Minibinder design against a Bacteroidales mobilization protein

A methionine lies among leucines, a valine and an isoleucine on a helical face of the target, a mobilization protein from Bacteroidales. Charged side chains border this nonpolar patch. All structures here are computed, and every effect on binding is inferred from those models rather than measured.

The target sequence is: MVSSKNKNMEQKNKGGRPTKTLSEKRKYQVLLRLNTMEYYTLLGKAREASITRTEFLRRLIAKAEVKAHIKPEEMQLIRTVSGMANNLNQITHRLNAFGISALNEDLNALKQLIHELMKRLKP

The starting binder, 94 residues long, is: DETVERTVSDDDGDFVEARYRDGRFPASLTVRASDPRHQRFLAAIGDVFNDSGAFDVRRQPDGSVRIEPRAGVSPFLMLLLRFFLINVVRSLRQ

Structure prediction before any mutation:
Amino acid sequence: MVSSKNKNMEQKNKGGRPTKTLSEKRKYQVLLRLNTMEYYTLLGKAREASITRTEFLRRLIAKAEVKAHIKPEEMQLIRTVSGMANNLNQITHRLNAFGISALNEDLNALKQLIHELMKRLKP
Amino acid sequence: DETVERTVSDDDGDFVEARYRDGRFPASLTVRASDPRHQRFLAAIGDVFNDSGAFDVRRQPDGSVRIEPRAGVSPFLMLLLRFFLINVVRSLRQ
């Protein structure tokens, strides 16, 4: 590997950047068919931004996310796990009201694990 | 003197398994959800436990996830985790 090649400085700008690498070339095509509303929406948004429709779509690919659709059975599990977190909060609160705090660390640890799990399951 | 208790088992091979070493608190937990639709949840459970730093998490050849506490994890937390995982697996069956 030629990692010792000095390119550094800051620069800078020596100008003269090489042409696009193979991975930077736009060599793949995708056919997209749009209904009337979608087409005129795309056209209007591209015109507002003063770019082509194709460039608008390329910028969306670079910046947008498509969130996964949550299936009904997945939502049921998410609701169950969320309910367990709420139940742990209630248990901890009741124990504290009776002056019992010996289990708080363990209950809070489980609650934190559940909250981290919820973050991963929600889109 | 090690005992093994498996809960929420069915013909599909779903379970939560607890291994006990001379006590009433689990020394390790193993969870399996065989339905391909539930694999995202099983992976997320494994990742969260592993990323917490408190557990050693290993995927087993049968697709289950084995969870072992590192030093300092309370035995009571392991009991709470067993009940949590049992409720998760049961919820997947509804």

The binder meets the target with two helices. Its first sets Phe41, Ile45, Val48 and Phe49 against target leucines, while its second lays Phe76, Leu77, Leu80 and Phe84 along the patch. Each round changes binder residues in the running best and is compared with it, and only improvements carry forward.

Round 1 combines Arg40Lys, Ser52Ile and Asn87Asp, and is predicted to weaken binding greatly. Beforehand, Arg40 hydrogen-bonds to the backbone of target Arg120 and Leu121, Ser52 grazes target Leu113, and Asn87 rests against target Met84. The variant cannot be placed reliably. Lysine offers fewer hydrogen-bond donors and aspartate brings charge beside a methionine, but the cause is unresolved.

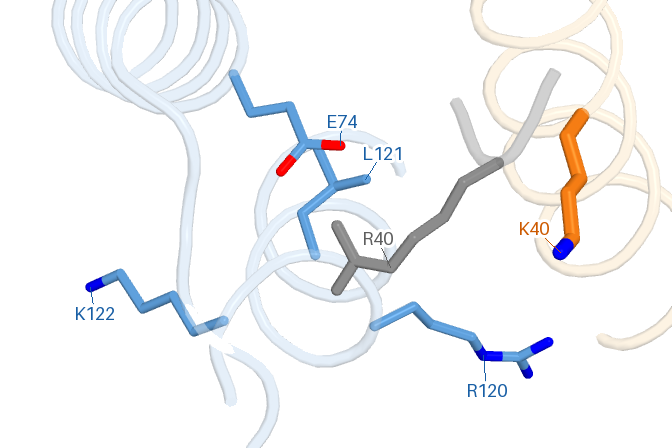
Arg40Lys laid onto the earlier pose near target Glu74, Arg120 and Leu121, with the old side chain gray, the new one orange and target residues blue. Each close-up shows one of several predicted models, with close polar atoms joined by dashes; the text counts only contacts that most of the models share.

In round 2, Phe76Met with Phe84Tyr gives a poorer predicted binder. Met76 keeps the contacts with target Leu103 and Asp106. Tyr84 still meets target Met84, Leu110 and Ile114 but loses Val81 and Leu117. Its hydroxyl may suit these nonpolar surroundings badly, though neither change is tested alone.

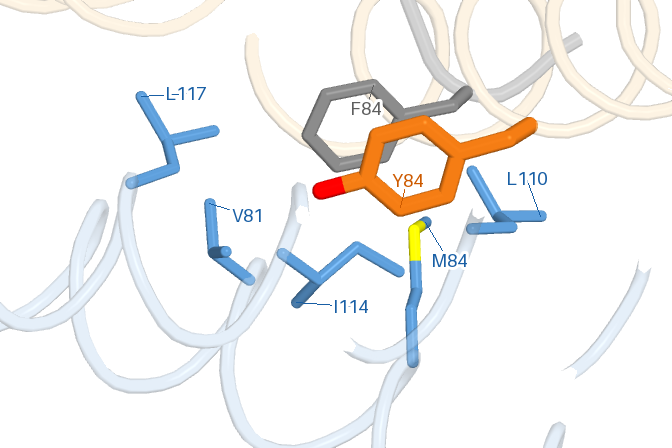
Phe84Tyr among target Val81, Met84, Leu110, Ile114 and Leu117.

Round 3 pairs Phe55Gly with Leu81His and is predicted to be deleterious. Glycine gives up the contact that Phe55 makes from a strand to target Leu113. His81, like the leucine before it, only brushes target Leu110 and Leu113. Either the lost ring or a polar group beside leucines could be responsible.

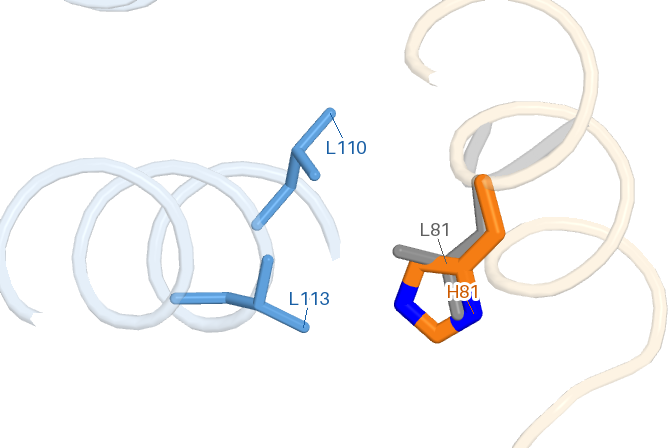
Leu81His near target Leu110 and Leu113.

Asn50Gln, in round 4, is predicted to be neutral. Neither amide makes lasting contact with the target from this spot on the first helix, so the extra length has little to act on.

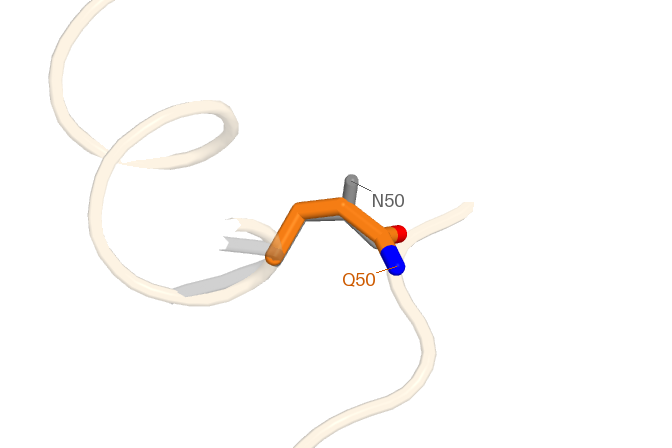
Asn50Gln, with no target residue close enough to draw.

Round 5 tries Ala44Leu, which is predicted to strengthen binding. Alanine on the first helix scarcely reaches target Leu117, Arg120 and Leu121, whereas leucine settles against them. Binder Arg40 loses its backbone hydrogen bonds and its contact with target Leu121, so filling the nonpolar gap appears to be worth more. Leu44 enters the running best.

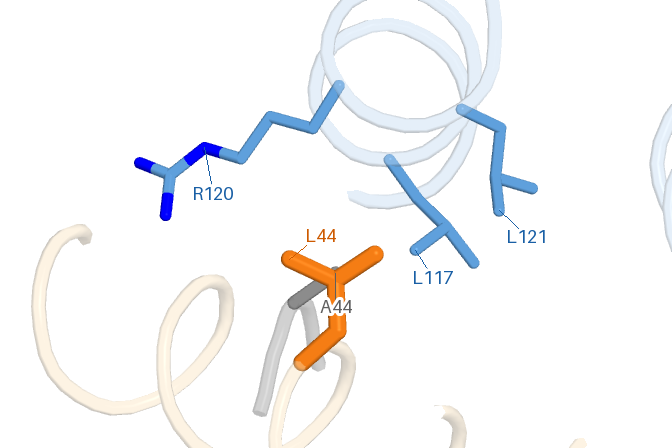
Ala44Leu beside target Leu117, Arg120 and Leu121.

Round 6 repeats Asn50Gln on this new background, and predicted binding is essentially unchanged. Position 50 stays clear of the target. A hydrogen bond appears between binder Gln94 and target Gln76, without evident benefit.

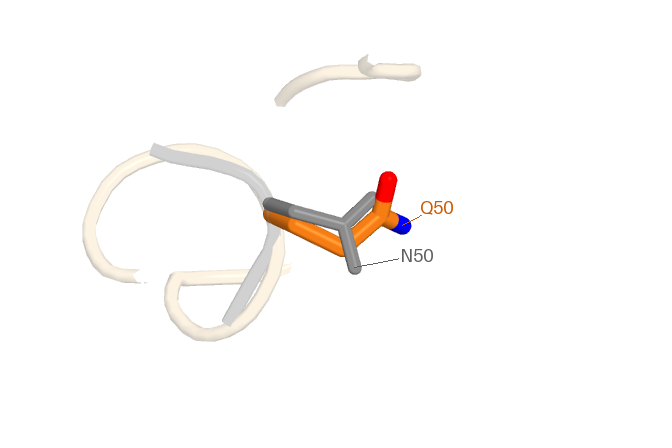
Asn50Gln, with no target residue within drawing range.

With Leu44Gln, Ile45Val and Ser91Tyr, round 7 yields a much poorer predicted binder. Gln44 only skims target Leu117 and Leu121, while Val45 keeps its contact with Leu117. Tyr91 spreads over target Gln76, Leu77 and Thr80 but forfeits the serine's hydrogen bond to Thr80. Losing Leu44 plausibly matters, given round 5, though the tyrosine may contribute.

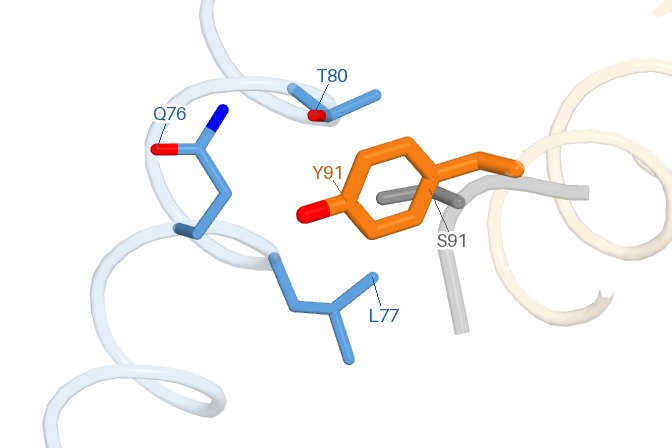
Ser91Tyr beside target Gln76, Leu77 and Thr80.

Round 8, Arg82Lys, leaves predicted binding about where it was. The swap preserves a positive charge on the second helix, and neither side chain engages the target steadily.

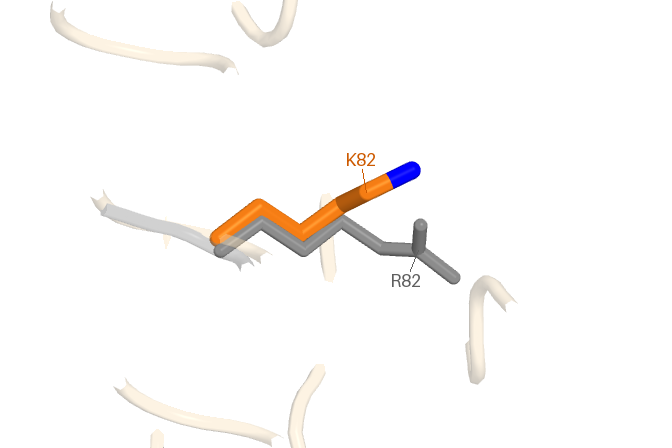
Arg82Lys, with no target residue near enough to show.

In round 9, Leu77Phe is predicted to weaken binding. The ring keeps the leucine's contacts with target Asp106, Ala109 and Leu110 and adds Leu113. However, binder Leu80 loses target Leu110, and binder Val88 loses target Leu77. The extra bulk may keep the second helix from seating closely.

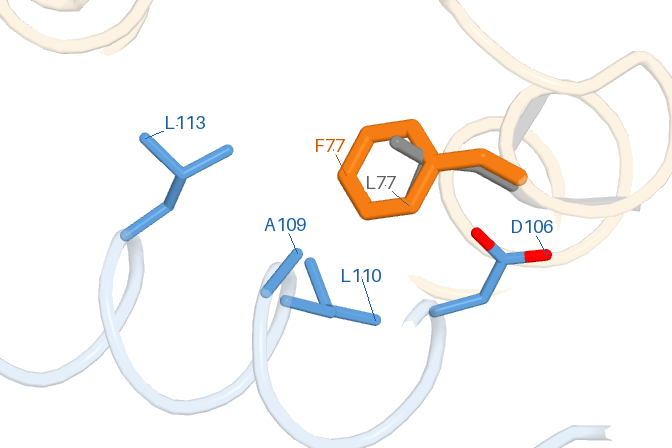
Leu77Phe against target Asp106, Ala109, Leu110 and Leu113.

Round 10 brings together Phe41Asn, Phe49Met and Phe84Lys, and is predicted to be strongly deleterious. Beforehand, Phe41 lies against target Glu73, Glu74 and Leu77, Phe49 against Leu113, and Phe84 against Met84, Leu110 and Ile114. No dependable pose emerges afterward. Burying a lysine in the nonpolar patch is a likely cost, but the changes cannot be separated.

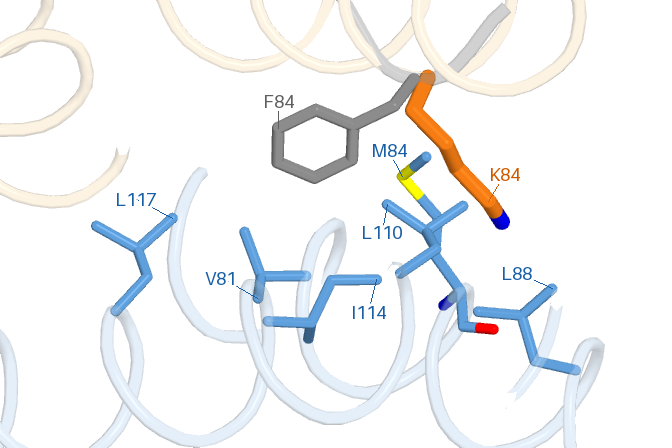
Phe84Lys laid onto the earlier pose among target Val81, Met84, Leu110 and Ile114.

Round 11 joins Leu77Phe to Phe84Met, and the variant is predicted to bind far more weakly. Phe77 makes the same contacts as in round 9. The binder's new methionine touches target Met84 and Ile114 but misses Leu110. Since the drop exceeds that of Leu77Phe alone, a flexible chain seems a poor substitute for the ring at 84.

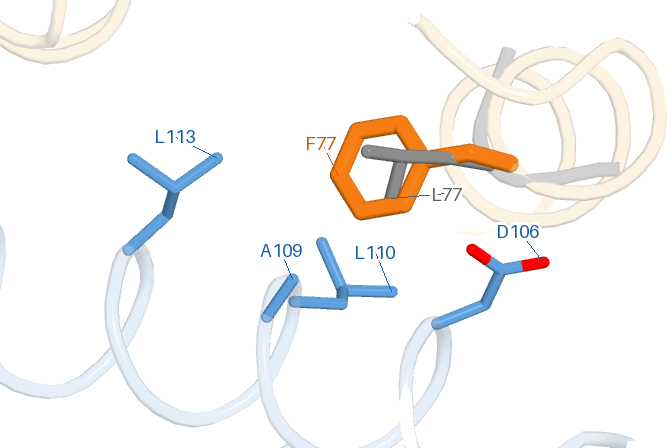
Leu77Phe near target Asp106, Ala109, Leu110 and Leu113.

Phe41Leu, Phe49Leu and Phe76Ala, in round 12, make a better predicted binder. Leu41 retains target Glu73, Glu74 and Leu77, and Leu49 retains Leu113, while Ala76 largely withdraws from Leu103 and Asp106. Binder Ser91 gains a hydrogen bond to target Gln76, although binder Leu77 and Leu80 lose target Leu110. Smaller side chains may let the helices settle differently, but no single change can be credited. All three carry forward.

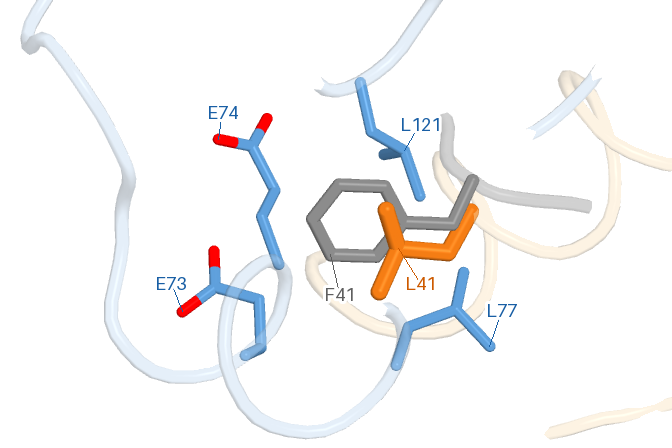
Phe41Leu beside target Glu73, Glu74, Leu77 and Leu121.

Round 13 combines Val31Ala with Asn87Gln and is predicted to bind more tightly. Position 31, on a strand, has no sustained target contact before or after. Gln87 leans on target Met84 as asparagine did, and binder Arg37 regains a salt bridge to target Glu73 that was present at the start. The bridge may help, but the changed residues' own contacts do not explain the gain. Both join the running best.

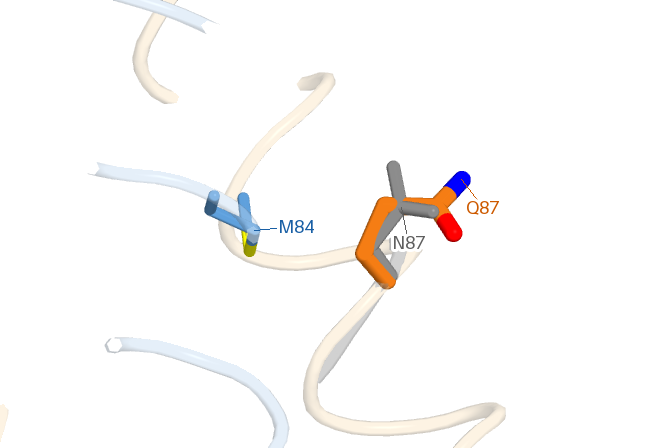
Asn87Gln next to target Met84.

In round 14, Leu41Phe, Asp51Tyr and Leu80Phe are predicted to weaken binding severely. Leu41 starts out against target Glu73, Glu74 and Leu77, Asp51 in a salt bridge with Arg120, and Leu80 against Asp106 and Leu107. The variant has no trustworthy placement. Earlier designs accommodate Phe41, so suspicion falls more on the removed charge or crowding at 80.

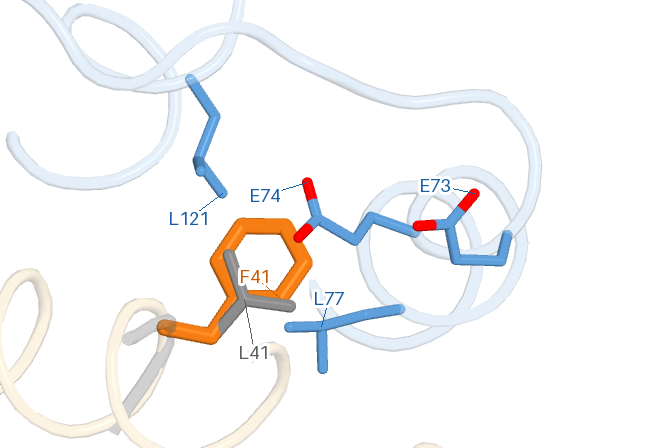
Leu41Phe by target Glu73, Glu74, Leu77 and Leu121.

Round 15, Arg40Tyr with Ser91Leu, produces a far poorer predicted binder. In the running best, Arg40 forms salt bridges with target Glu73 and Glu74, despite nearby Lys71, and Ser91 hydrogen-bonds to target Gln76 and Thr80. The binder now shifts, bringing Tyr40 to target Ile100 and Leu103, and Leu91 to target Leu88, Asn89 and Thr92. The lost polar links probably help fix its position.

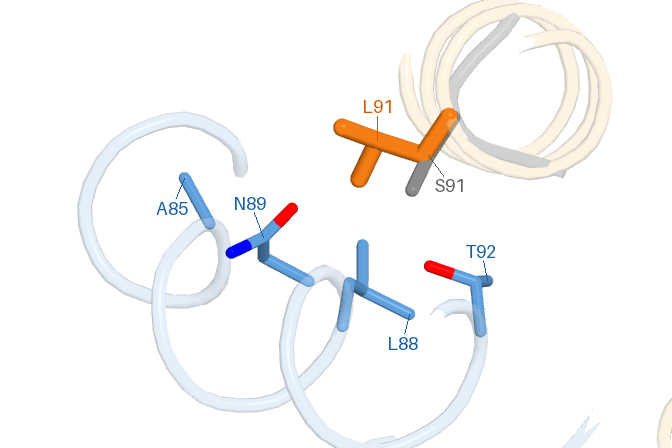
Ser91Leu, with the old binder laid onto the new pose, near target Leu88, Asn89 and Thr92.

Round 16 tests Arg40Tyr, Asp47Asn and Leu77Tyr, a set predicted to be highly deleterious. It removes Arg40's charge pairing again, neutralizes an aspartate that only grazes target Arg120, and puts a ring against target Asp106 and Ala109. The model finds no convincing pose. Rounds 9 and 15 make positions 77 and 40 the likelier causes.

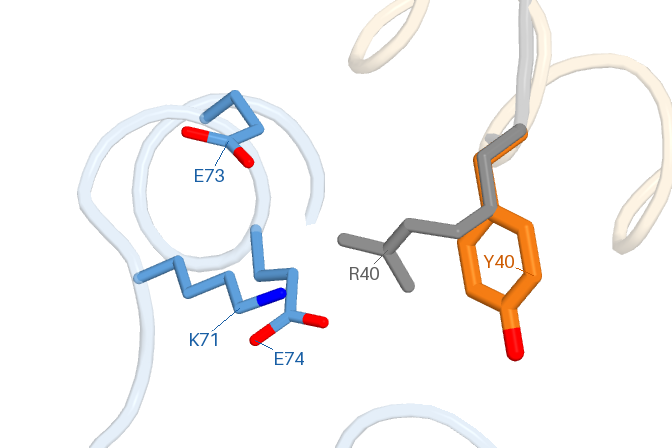
Arg40Tyr laid onto the earlier pose near target Lys71, Glu73 and Glu74.

For round 17, Leu41Ile, Phe84Leu and Gln87Asn together are predicted to bind more weakly. Ile41 and Asn87 keep their predecessors' partners. Leu84 reaches only target Met84, giving up Val81, Leu110 and Ile114, and binder Arg37 loses its salt bridge. Leucine may be too small to span the patch, although the other changes could share the cost.

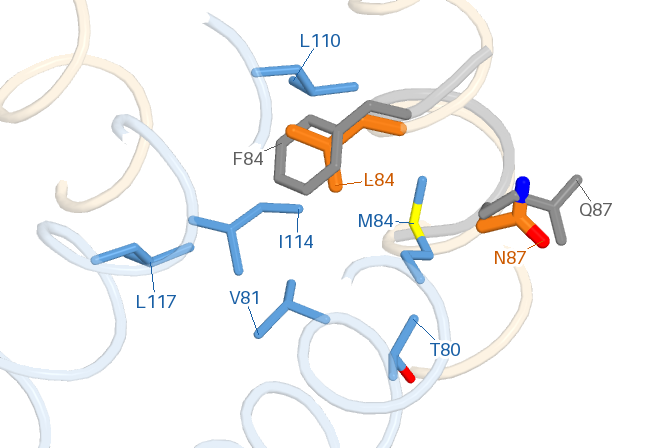
Phe84Leu and Gln87Asn near target Val81, Met84, Leu110 and Ile114.

Arg37Phe, alone in round 18, is predicted to weaken binding sharply. The salt bridge to target Glu73 gives way to ring contacts with target Glu74 and Leu77, and binder Leu41 loses both glutamates. New nonpolar contacts along the second helix do not compensate, suggesting that this acidic edge needs a positive partner.

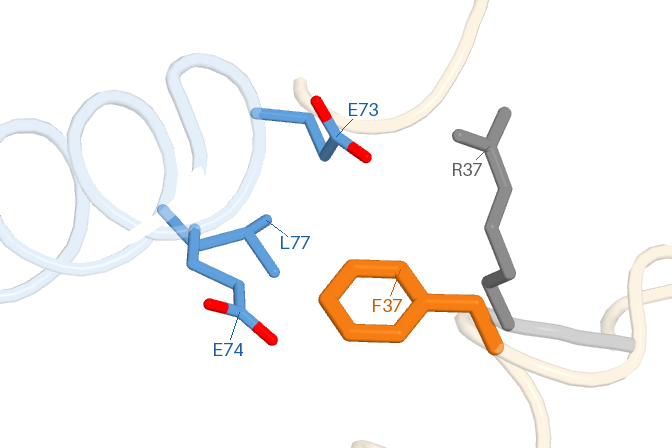
Arg37Phe beside target Glu73, Glu74 and Leu77.

Round 19 pairs Ala76Lys with Phe83Leu and is predicted to be roughly neutral. Lys76 reaches target Leu103 but forms no salt bridge with nearby Asp106, while Leu83 lets go of target Met84. Both positions may be tolerant, or a gain and a loss may cancel.

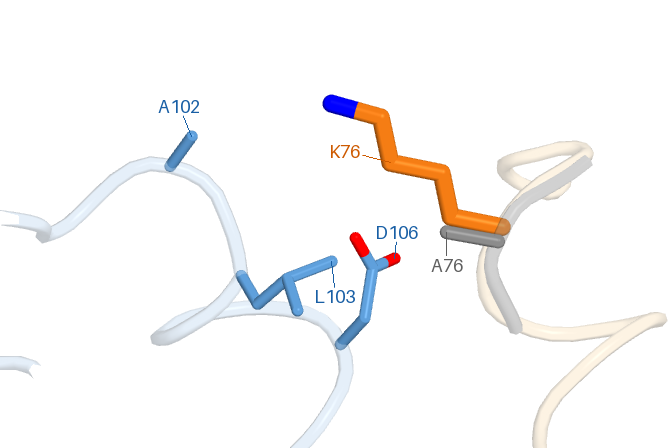
Ala76Lys near target Ala102, Leu103 and Asp106.

The best design overall comes from round 13 and carries Val31Ala, Phe41Leu, Ala44Leu, Phe49Leu, Phe76Ala and Asn87Gln. It is a much better predicted binder than the start, with a confidently modelled interface.

Its sequence is: DETVERTVSDDDGDFVEARYRDGRFPASLTARASDPRHQRLLALIGDVLNDSGAFDVRRQPDGSVRIEPRAGVSPALMLLLRFFLIQVVRSLRQ

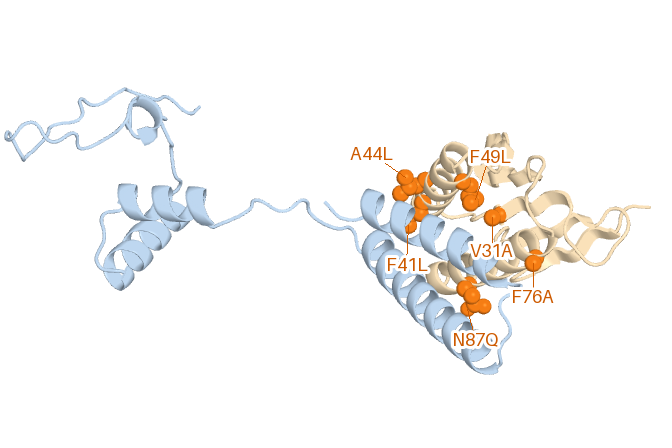
The whole final complex, with the target pale blue, the binder pale orange and side chains that differ from the start as orange spheres.

For this target, the predictions favor a closely fitted nonpolar center held between polar links. In the binder, that means phenylalanine at 84 to span target Val81, Met84, Leu110 and Ile114, and leucine at 44 against target Leu117, Arg120 and Leu121. Leucines at 41, 49, 77 and 80, with Ile45 and Val48, complete the modelled packing, and Gln87 rests on target Met84.

At the edges, the models favor binder Arg37 facing target Glu73. Combined changes also support, less directly, Arg40 toward target Glu73 and Glu74, Asp51 toward Arg120, and a small hydrogen-bonding serine at 91 toward Gln76 and Thr80. Binder positions 50 and 82 accept conservative swaps, and 76 needs no large ring. The predictions argue against a ring at 77, polar or smaller replacements at 44 and 84, and trading the edge salt bridges for aromatic bulk.